The target was the DUF1850 domain-containing protein from Archaeoglobus.

Target sequence: MRFFIFLILLTFFVSEIEESAICLEEIETKETLGFLTSHFFLEFKHSIYGGDVVLTCKVVGGKIVVKTLESDDEASISYYTDLYKPVEGKFVAEIEEKMDAVVVNEGWKVKIQGNEFETKSVSRIFPCRW

Starting minibinder sequence: NNTLFQVIYRSKGGTYTFTFSFITDDEEKAEEIKRKLKELKEEVLEIADPDYDESSSGLSATLIFEVNSEDVDIDELKELARKVAESVN

Computed backbone of the complex, before any changes:
């Protein structure tokens, strides 16, 4: 019993030490930035309605989870969902979308750990092993 | 306190650049992190011969290492980086 409990704790401890990272890879060049964090934002202008769209994203269990979507423009957010509410001059939706990776187009802004990166070419964001 | 500590790497081909940076409003935290970054630098220099750059102020610092994967085990550097990040948080 005691030895078995030790083995479980050691296995569990090793698993918890392996933290998720976020990788931002430029698809054409394979140049990659790795961030030791689980939280990021994406910001872009809606291609049709021109509103600023902000996604709040988190890595959970090897997946990207898009937690919220918000925009300063109602048409821009209503394009994605009918389930949004006004909050202090913006429109906000809680969407909880899960995905393996996010493709980010040229000109999108990626905000990670207080840094802001404007993508210069098509890139992708994915959970990676640190 | 309000402390931002981050570790970032950039990779292209076999070249890796690791950046460690912090900014804080707490003088005691700043001195603690600077000690940990100094220890990290010493550990990295024992296993690699990086090109490096560093800067520091009273409440912030940046430490940068550039290495090639042909010359050093990148996973070992990642582990050292993770340990520092864990010890700061």
């Amino acid at each position: 019993m005691r030895f078995f409990i030790f083995l479980i704790l050691l296995t569990f401890f090793v698993s918890e030490i392996e933290e998720s990272a976020i990788c931002l890879e430029e698809i054409e060049t394979k140049e990659t930035l790795g961030f030791l964090t689980s939280h990021f934002f994406l910001e872009f202008k809606h291609s049709i309605y021109g509103g600023d769209v902000v996604l709040t994203c988190k890595v959970v269990g090897g997946k990207i989870v898009v937690k919220t979507l918000e925009s300063d423009d109602e048409a821009s957010i209503s394009y994605y969902t009918d389930l949004y509410k006004p909050v202090e001059g913006k429109f906000v939706a809680e969407i909880e979308e899960k995905m393996d990776a996010v493709v980010v187009n040229e000109g999108w802004k990626v905000k990670i750990q207080g840094n802001e990166f404007e993508t210069k070419s098509v890139s992708r964001i994915f959970p990676c092993r640190w | 306190n309000n402390t931002l500590f981050q570790v970032i790497y950039r990779s292209k081909g076999g070249t890796y650049t690791f950046t460690f940076s912090f900014i804080t409003d707490d003088e005691e935290k700043a001195e603690e992190i600077k000690r940990k970054l100094k220890e990290l630098k010493e550990e990295v220099l024992e296993i690699a011969d990086p090109d490096y750059d560093e800067s520091s102020s009273g409440l912030s610092a940046t430490l940068i290492f550039e290495v090639n994967s042909e010359d050093v085990d990148i996973d070992e550097l990642k582990e050292l980086a993770r340990k520092v990040a864990e010890s700061v948080n």

All structures and binding outcomes described here were computed predictions, and none was tested by experiment.

## Variant 1

The first variant had glycine in place of Arg10 and glutamate in place of Ala81. Arg10, on the binder's first strand, had formed a salt bridge with target Glu31 and rested against Leu33, while Ala81, on the second helix, had grazed target Trp130.

Predicted affinity fell sharply, and the starting design remained the running best. The complex could not be modelled reliably. Glycine may have cost both the salt bridge and strand stability, although the new glutamate could also have contributed.

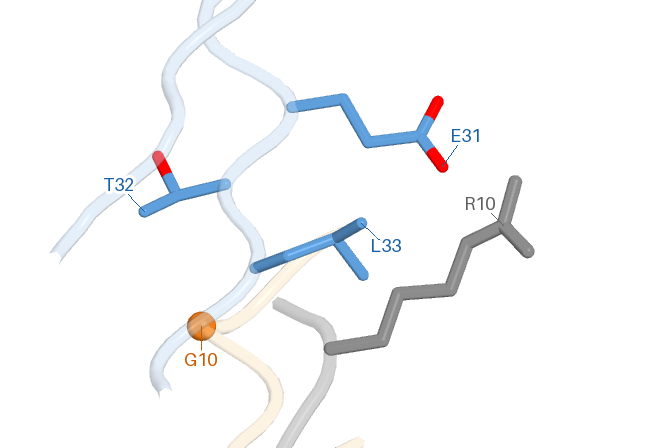
Glycine in place of Arg10, laid onto the starting pose near target Glu31 and Leu33, with the old side chain gray, the new residue orange and target residues blue. Here and below, any dashes link polar atoms that lie close in one sampled model; some don't hold up in repeat predictions, and the text doesn't count them.

## Variant 2

Phenylalanine was introduced in place of Ile8, a first-strand residue that lay against target Phe35.

This variant outperformed the starting design in silico and became the running best. Phe8 kept the Phe35 contact, and binder Ala81 now packed against target Trp130. An aromatic ring probably offered Phe35 a broader, better-matched surface than isoleucine had.

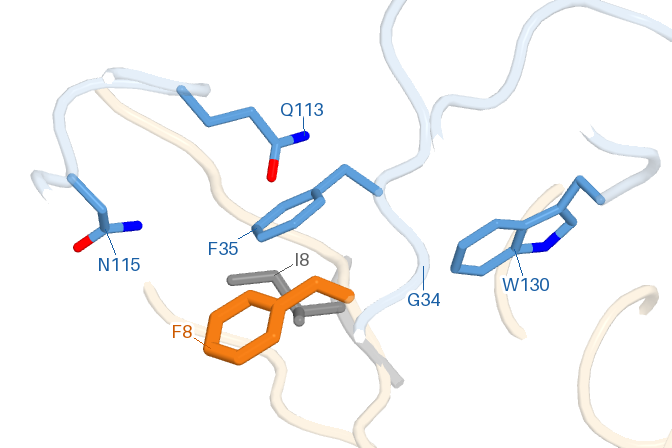
Phenylalanine in place of Ile8, with target Phe35, Gln113 and Asn115.

## Variant 3

The second helix received leucine in place of Arg82, which contacted target Trp130.

Predicted binding was essentially unchanged, and the mutation was not kept. Leu82 met target Glu19 and Leu36 instead of Trp130, apparently exchanging one contact for others of similar value.

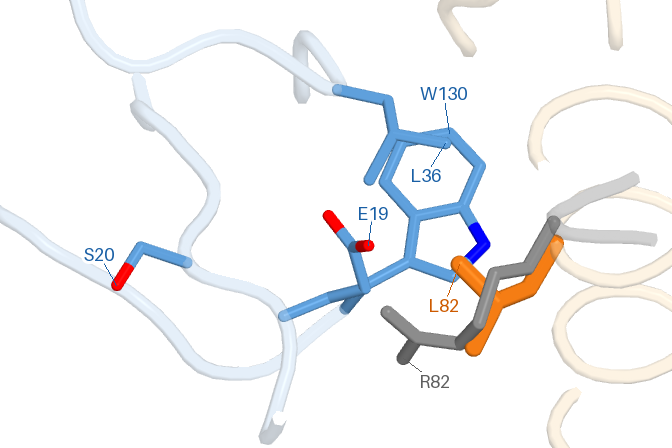
Leucine in place of Arg82, with target Glu19, Leu36 and Trp130.

## Variant 4

The first strand carried threonine in place of Val7 and alanine in place of Ser11. The original residues had formed backbone hydrogen bonds with target Leu36 and Thr32, respectively, and Val7 had also packed against Leu36 and Trp130.

The variant scored level with the running best and was set aside. All these contacts persisted, and the Thr7 backbone added a hydrogen bond to target Gln113. Strands pair through their main chains, which may explain why modest side-chain changes were tolerated.

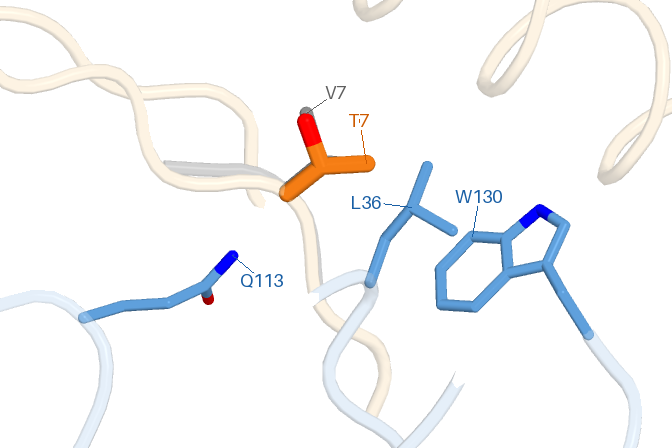
Threonine in place of Val7, with target Leu36, Gln113 and Trp130.

## Variant 5

Tyrosine in place of Phe8 was combined with aspartate in place of Ser11. Phe8 had touched target Phe35, and Ser11 had paired with the backbone of target Thr32.

Predicted affinity held steady, leaving the running best as it was. Tyr8 reached target Leu33 and Phe117 as well as Phe35, and Asp11 kept the backbone bond, but binder Ala81 lost its contact with target Trp130. Position 8 appeared to accept either aromatic ring, though the two mutations could have offset each other.

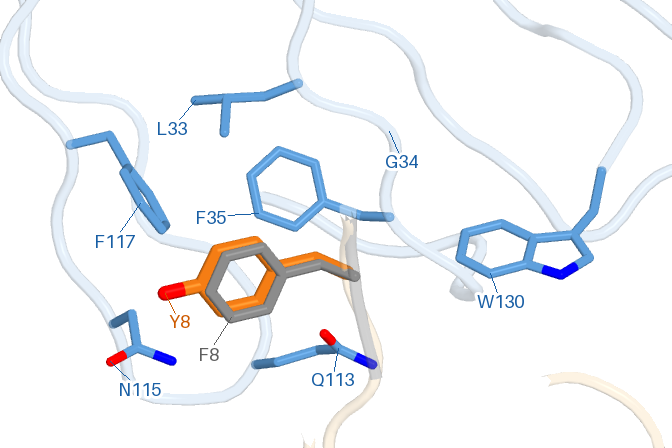
Tyrosine in place of Phe8, with target Leu33, Phe35 and Phe117.

## Variant 6

This variant had leucine in place of Phe8, the partner of target Phe35, and phenylalanine in place of Tyr9. The tyrosine had shared a backbone hydrogen bond with target Gly34 and lain against Gly34 and Trp130.

It scored far below the running best. Leu8 touched target Leu33 and Phe35, and Phe9 retained the tyrosine's contacts, but binder Arg10 no longer packed against target Glu31. These small shifts did not readily explain so large a drop, which may have reflected loss of the ring at position 8, the hydroxyl at position 9, or both.

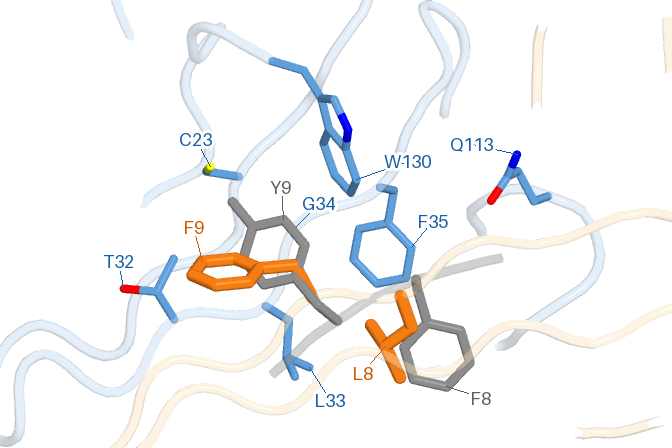
Leucine in place of Phe8 and phenylalanine in place of Tyr9, with target Leu33, Gly34, Phe35 and Trp130.

## Variant 7

Lysine was put in place of Leu4, and leucine in place of Tyr9. Leu4, early in the first strand, had only brushed target Gln113, whereas Tyr9 had covered target Gly34 and Trp130.

Predicted binding was greatly reduced. Lys4 found no stable partner, and Leu9 kept the backbone bond and the Trp130 contact but stopped packing against Gly34. Binder Val7 also lost its backbone bond to target Leu36. A flat ring may fit over the glycine better than leucine does, although an effect of Lys4 could not be excluded.

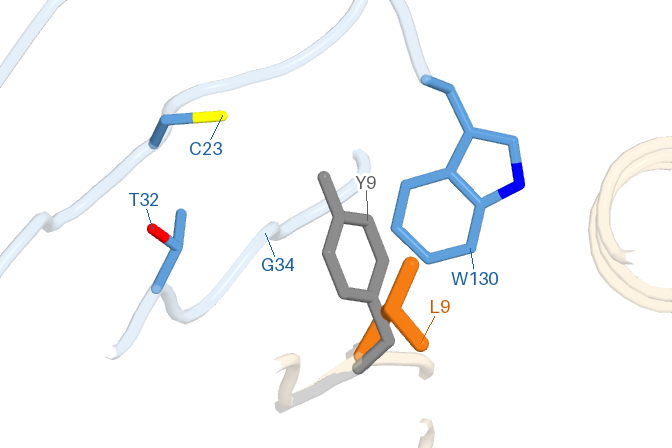
Leucine in place of Tyr9, with target Gly34 and Trp130.

## Variant 8

The mutations were arginine in place of Lys12, on the first strand, and methionine in place of Phe18, on the second. Lys12 had leaned on target Glu31, and Phe18 had made marginal contact with target Trp130.

The variant underperformed the running best in silico. Arg12 still met Glu31, but Met18 had no lasting target contact, and binder Ala81 no longer packed against Trp130. Looser packing around the tryptophan was a plausible cause, though neither mutation was tested alone.

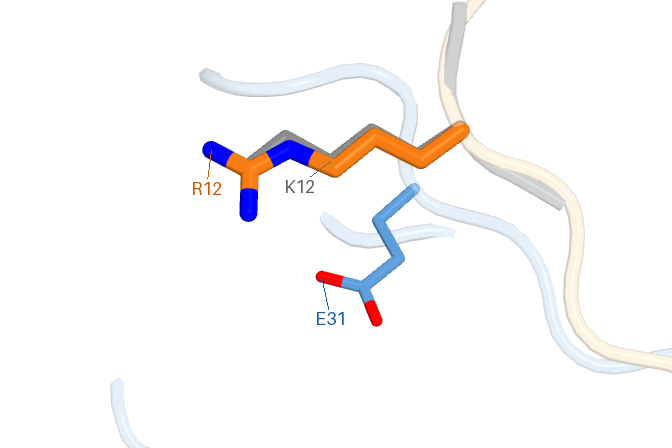
Arginine in place of Lys12, with target Glu31.

## Variant 9

Tyrosine was tested in place of Phe18, which lay just within reach of target Trp130.

Predicted affinity fell. Tyr18 packed against Trp130, while binder Ala81 lost its own contact with that residue. The added hydroxyl may have crowded the site or been poorly suited to nonpolar surroundings.

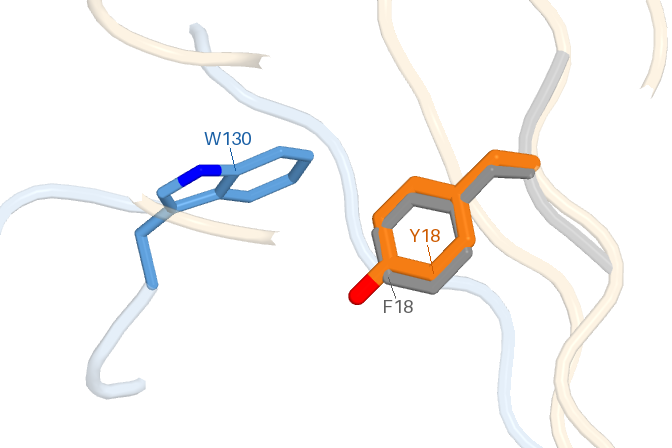
Tyrosine in place of Phe18, with target Trp130.

## Variant 10

The binder carried glutamate in place of Phe8, whose ring had rested on target Phe35.

This variant scored far below the running best, and no dependable binding pose emerged. A charged carboxylate is costly to remove from water and was probably a poor partner for the hydrophobic surface around Phe35.

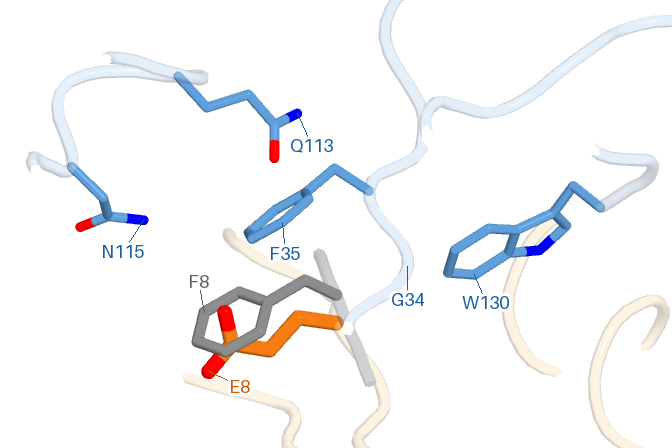
Glutamate in place of Phe8, with target Phe35, Gln113 and Asn115.

## Variant 11

Serine in place of Gln6 was paired with phenylalanine in place of Tyr52. Gln6, on the first strand, had hydrogen-bonded to target Asn115, while Tyr52 sat in a loop without persistent target contact.

Predicted binding was improved, and both mutations were carried forward in the new running best. Ser6 hydrogen-bonded to target Gln113 and Asn115 and packed against Gln113. That glutamine also gained packing from binder Leu4 and a hydrogen bond from the Val7 backbone, and binder Phe8 reached target Phe117. The shorter serine may have let the strand settle closer. Phe52 did not engage the target, but an indirect contribution remained possible.

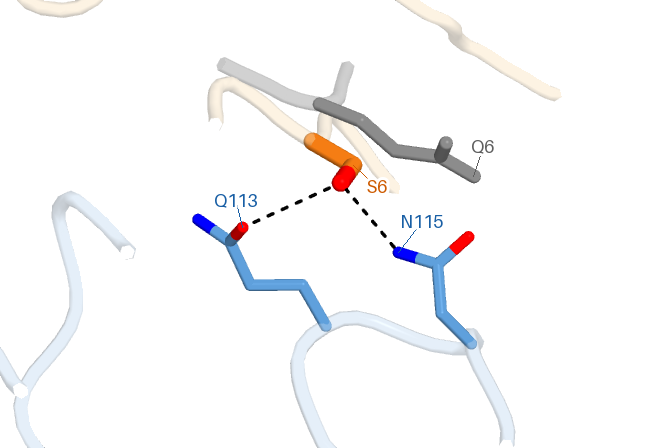
Serine in place of Gln6, with target Gln113 and Asn115.

## Variant 12

Tyrosine was introduced in place of Arg82, which now touched both Leu36 and Trp130 of the target.

There was little change in predicted affinity, and arginine was retained. Tyr82 contacted the same residues, suggesting, as leucine had earlier, that this position did not need a positive charge.

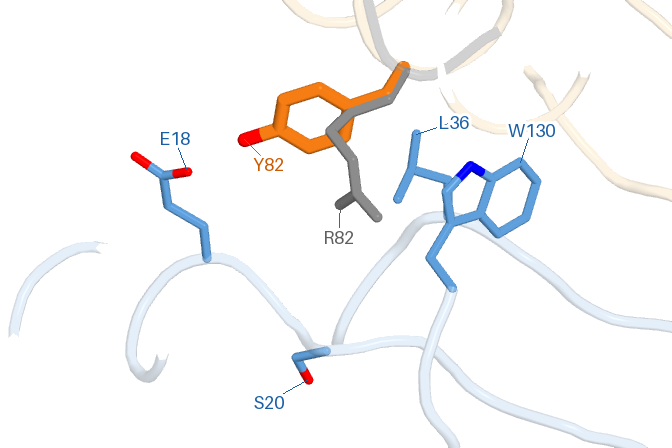
Tyrosine in place of Arg82, with target Leu36 and Trp130.

## Variant 13

This variant had glutamine in place of Leu4, which lay against target Gln113.

It performed on a par with the running best in silico and was not adopted. Gln4 kept that contact and added one with target Gly114. This edge of the interface seemed to accept polar and nonpolar side chains alike.

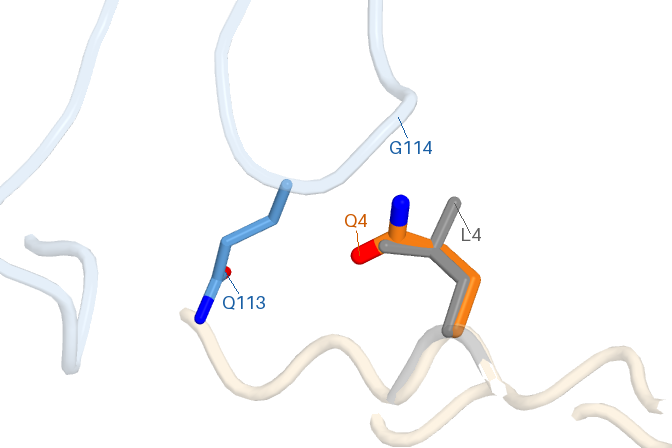
Glutamine in place of Leu4, with target Gln113 and Gly114.

## Variant 14

Leucine in place of Phe8 was combined with valine in place of Arg10. Phe8 had spanned target Leu33, Phe35 and Phe117, while Arg10 had packed against target Glu31 and Leu33 and formed a salt bridge with the glutamate.

Predicted affinity fell steeply. Leu8 reached only Phe35, and Val10 preserved the packing but not the salt bridge. Reduced hydrophobic coverage and the missing charge pair were both likely contributors, in unknown proportions.

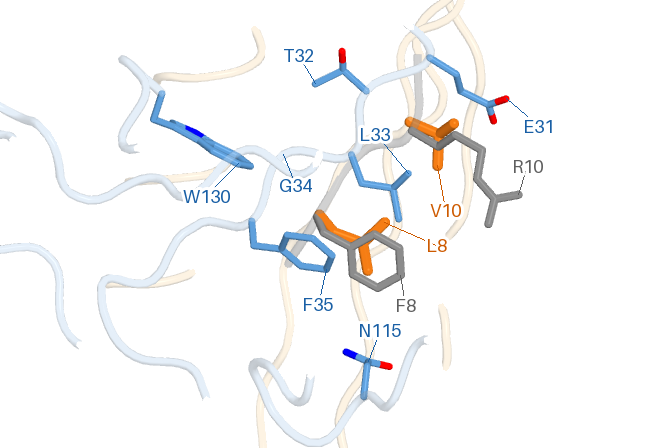
Leucine in place of Phe8 and valine in place of Arg10, with target Glu31, Leu33 and Phe35.

## Variant 15

The sole mutation was valine in place of Phe8, the ring contacting target Leu33, Phe35 and Phe117.

The variant scored below the running best. Val8 retained only the Phe35 contact. Like the original isoleucine, valine suits a strand but was probably too small to cover this patch.

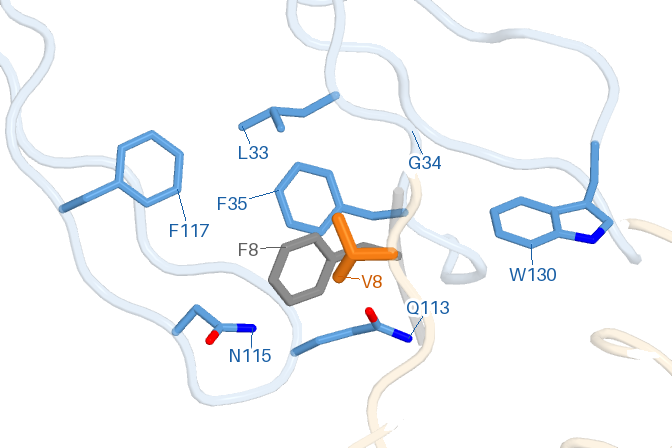
Valine in place of Phe8, with target Leu33, Phe35 and Phe117.

## Variant 16

The first strand received alanine in place of Val7 and phenylalanine in place of Tyr9. The Val7 backbone had bonded to target Leu36 and Gln113, Tyr9 had paired with and covered target Gly34, and both had touched target Trp130.

Predicted binding was reduced. Ala7 kept its backbone bonds but lost Trp130, while Phe9 preserved the tyrosine's contacts and binder Phe18 gained packing against Trp130. The smaller residue at position 7 may have been responsible, but so may the missing hydroxyl, since both variants containing Phe9 fared poorly.

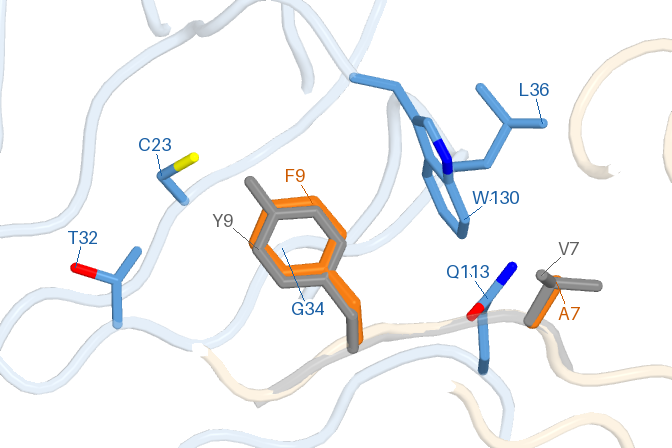
Alanine in place of Val7 and phenylalanine in place of Tyr9, with target Gly34, Leu36, Gln113 and Trp130.

## Variant 17

Valine in place of Phe8 was accompanied by serine in place of Lys12. Phe8 had covered target Leu33, Phe35 and Phe117, and Lys12 had touched target Glu31.

In silico, the combination underperformed the running best. Val8 again met only Phe35, Ser12 made no consistent contact, and the binder's Val7 backbone lost its bond to target Gln113. Valine alone had already lowered predicted affinity, so any further cost of serine was unclear.

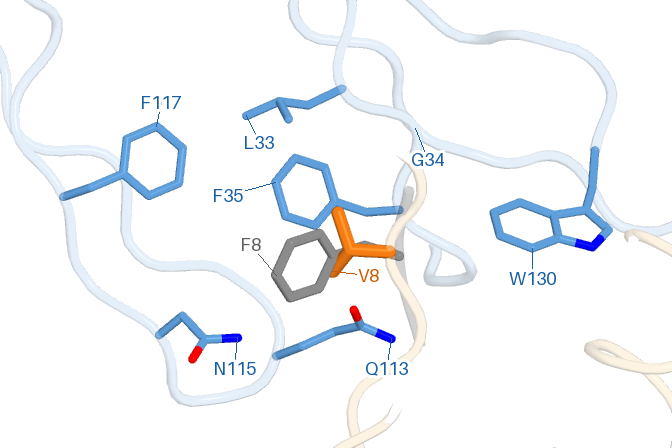
Valine in place of Phe8, with target Leu33, Phe35, Gln113 and Phe117.

## Final design and target preferences

The best design overall was variant 11, with serine in place of Gln6, phenylalanine in place of Ile8 and phenylalanine in place of Tyr52. It scored far above the starting design, and its interface was predicted with confidence.

Final sequence: NNTLFSVFYRSKGGTYTFTFSFITDDEEKAEEIKRKLKELKEEVLEIADPDFDESSSGLSATLIFEVNSEDVDIDELKELARKVAESVN

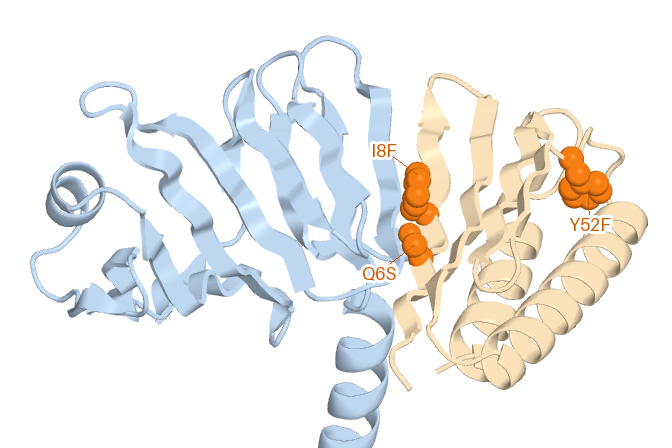
The final complex, with the target pale blue, the binder pale orange and side chains that differ from the start as orange spheres.

The predictions favored a binder strand whose positions 7, 9 and 11 paired with the backbone of target Leu36, Gly34 and Thr32. Target Trp130 was held by binder Val7 and Tyr9, together with Lys78, Ala81 and Arg82 from the second helix. The clearest side-chain preference was for an aromatic ring at position 8, facing target Leu33, Phe35 and Phe117. Paired mutations suggested, less firmly, a small hydrogen-bonding residue at position 6 beside target Gln113 and Asn115, valine or threonine at 7, tyrosine at 9, and arginine at 10 opposite target Glu31.

Binder positions 4, 11 and 82 accepted some variation without predicted gain. The predictions disfavored a negative charge or a smaller aliphatic residue at position 8 and tyrosine at 18, as well as combinations that replaced Tyr9 or removed the Arg10 salt bridge.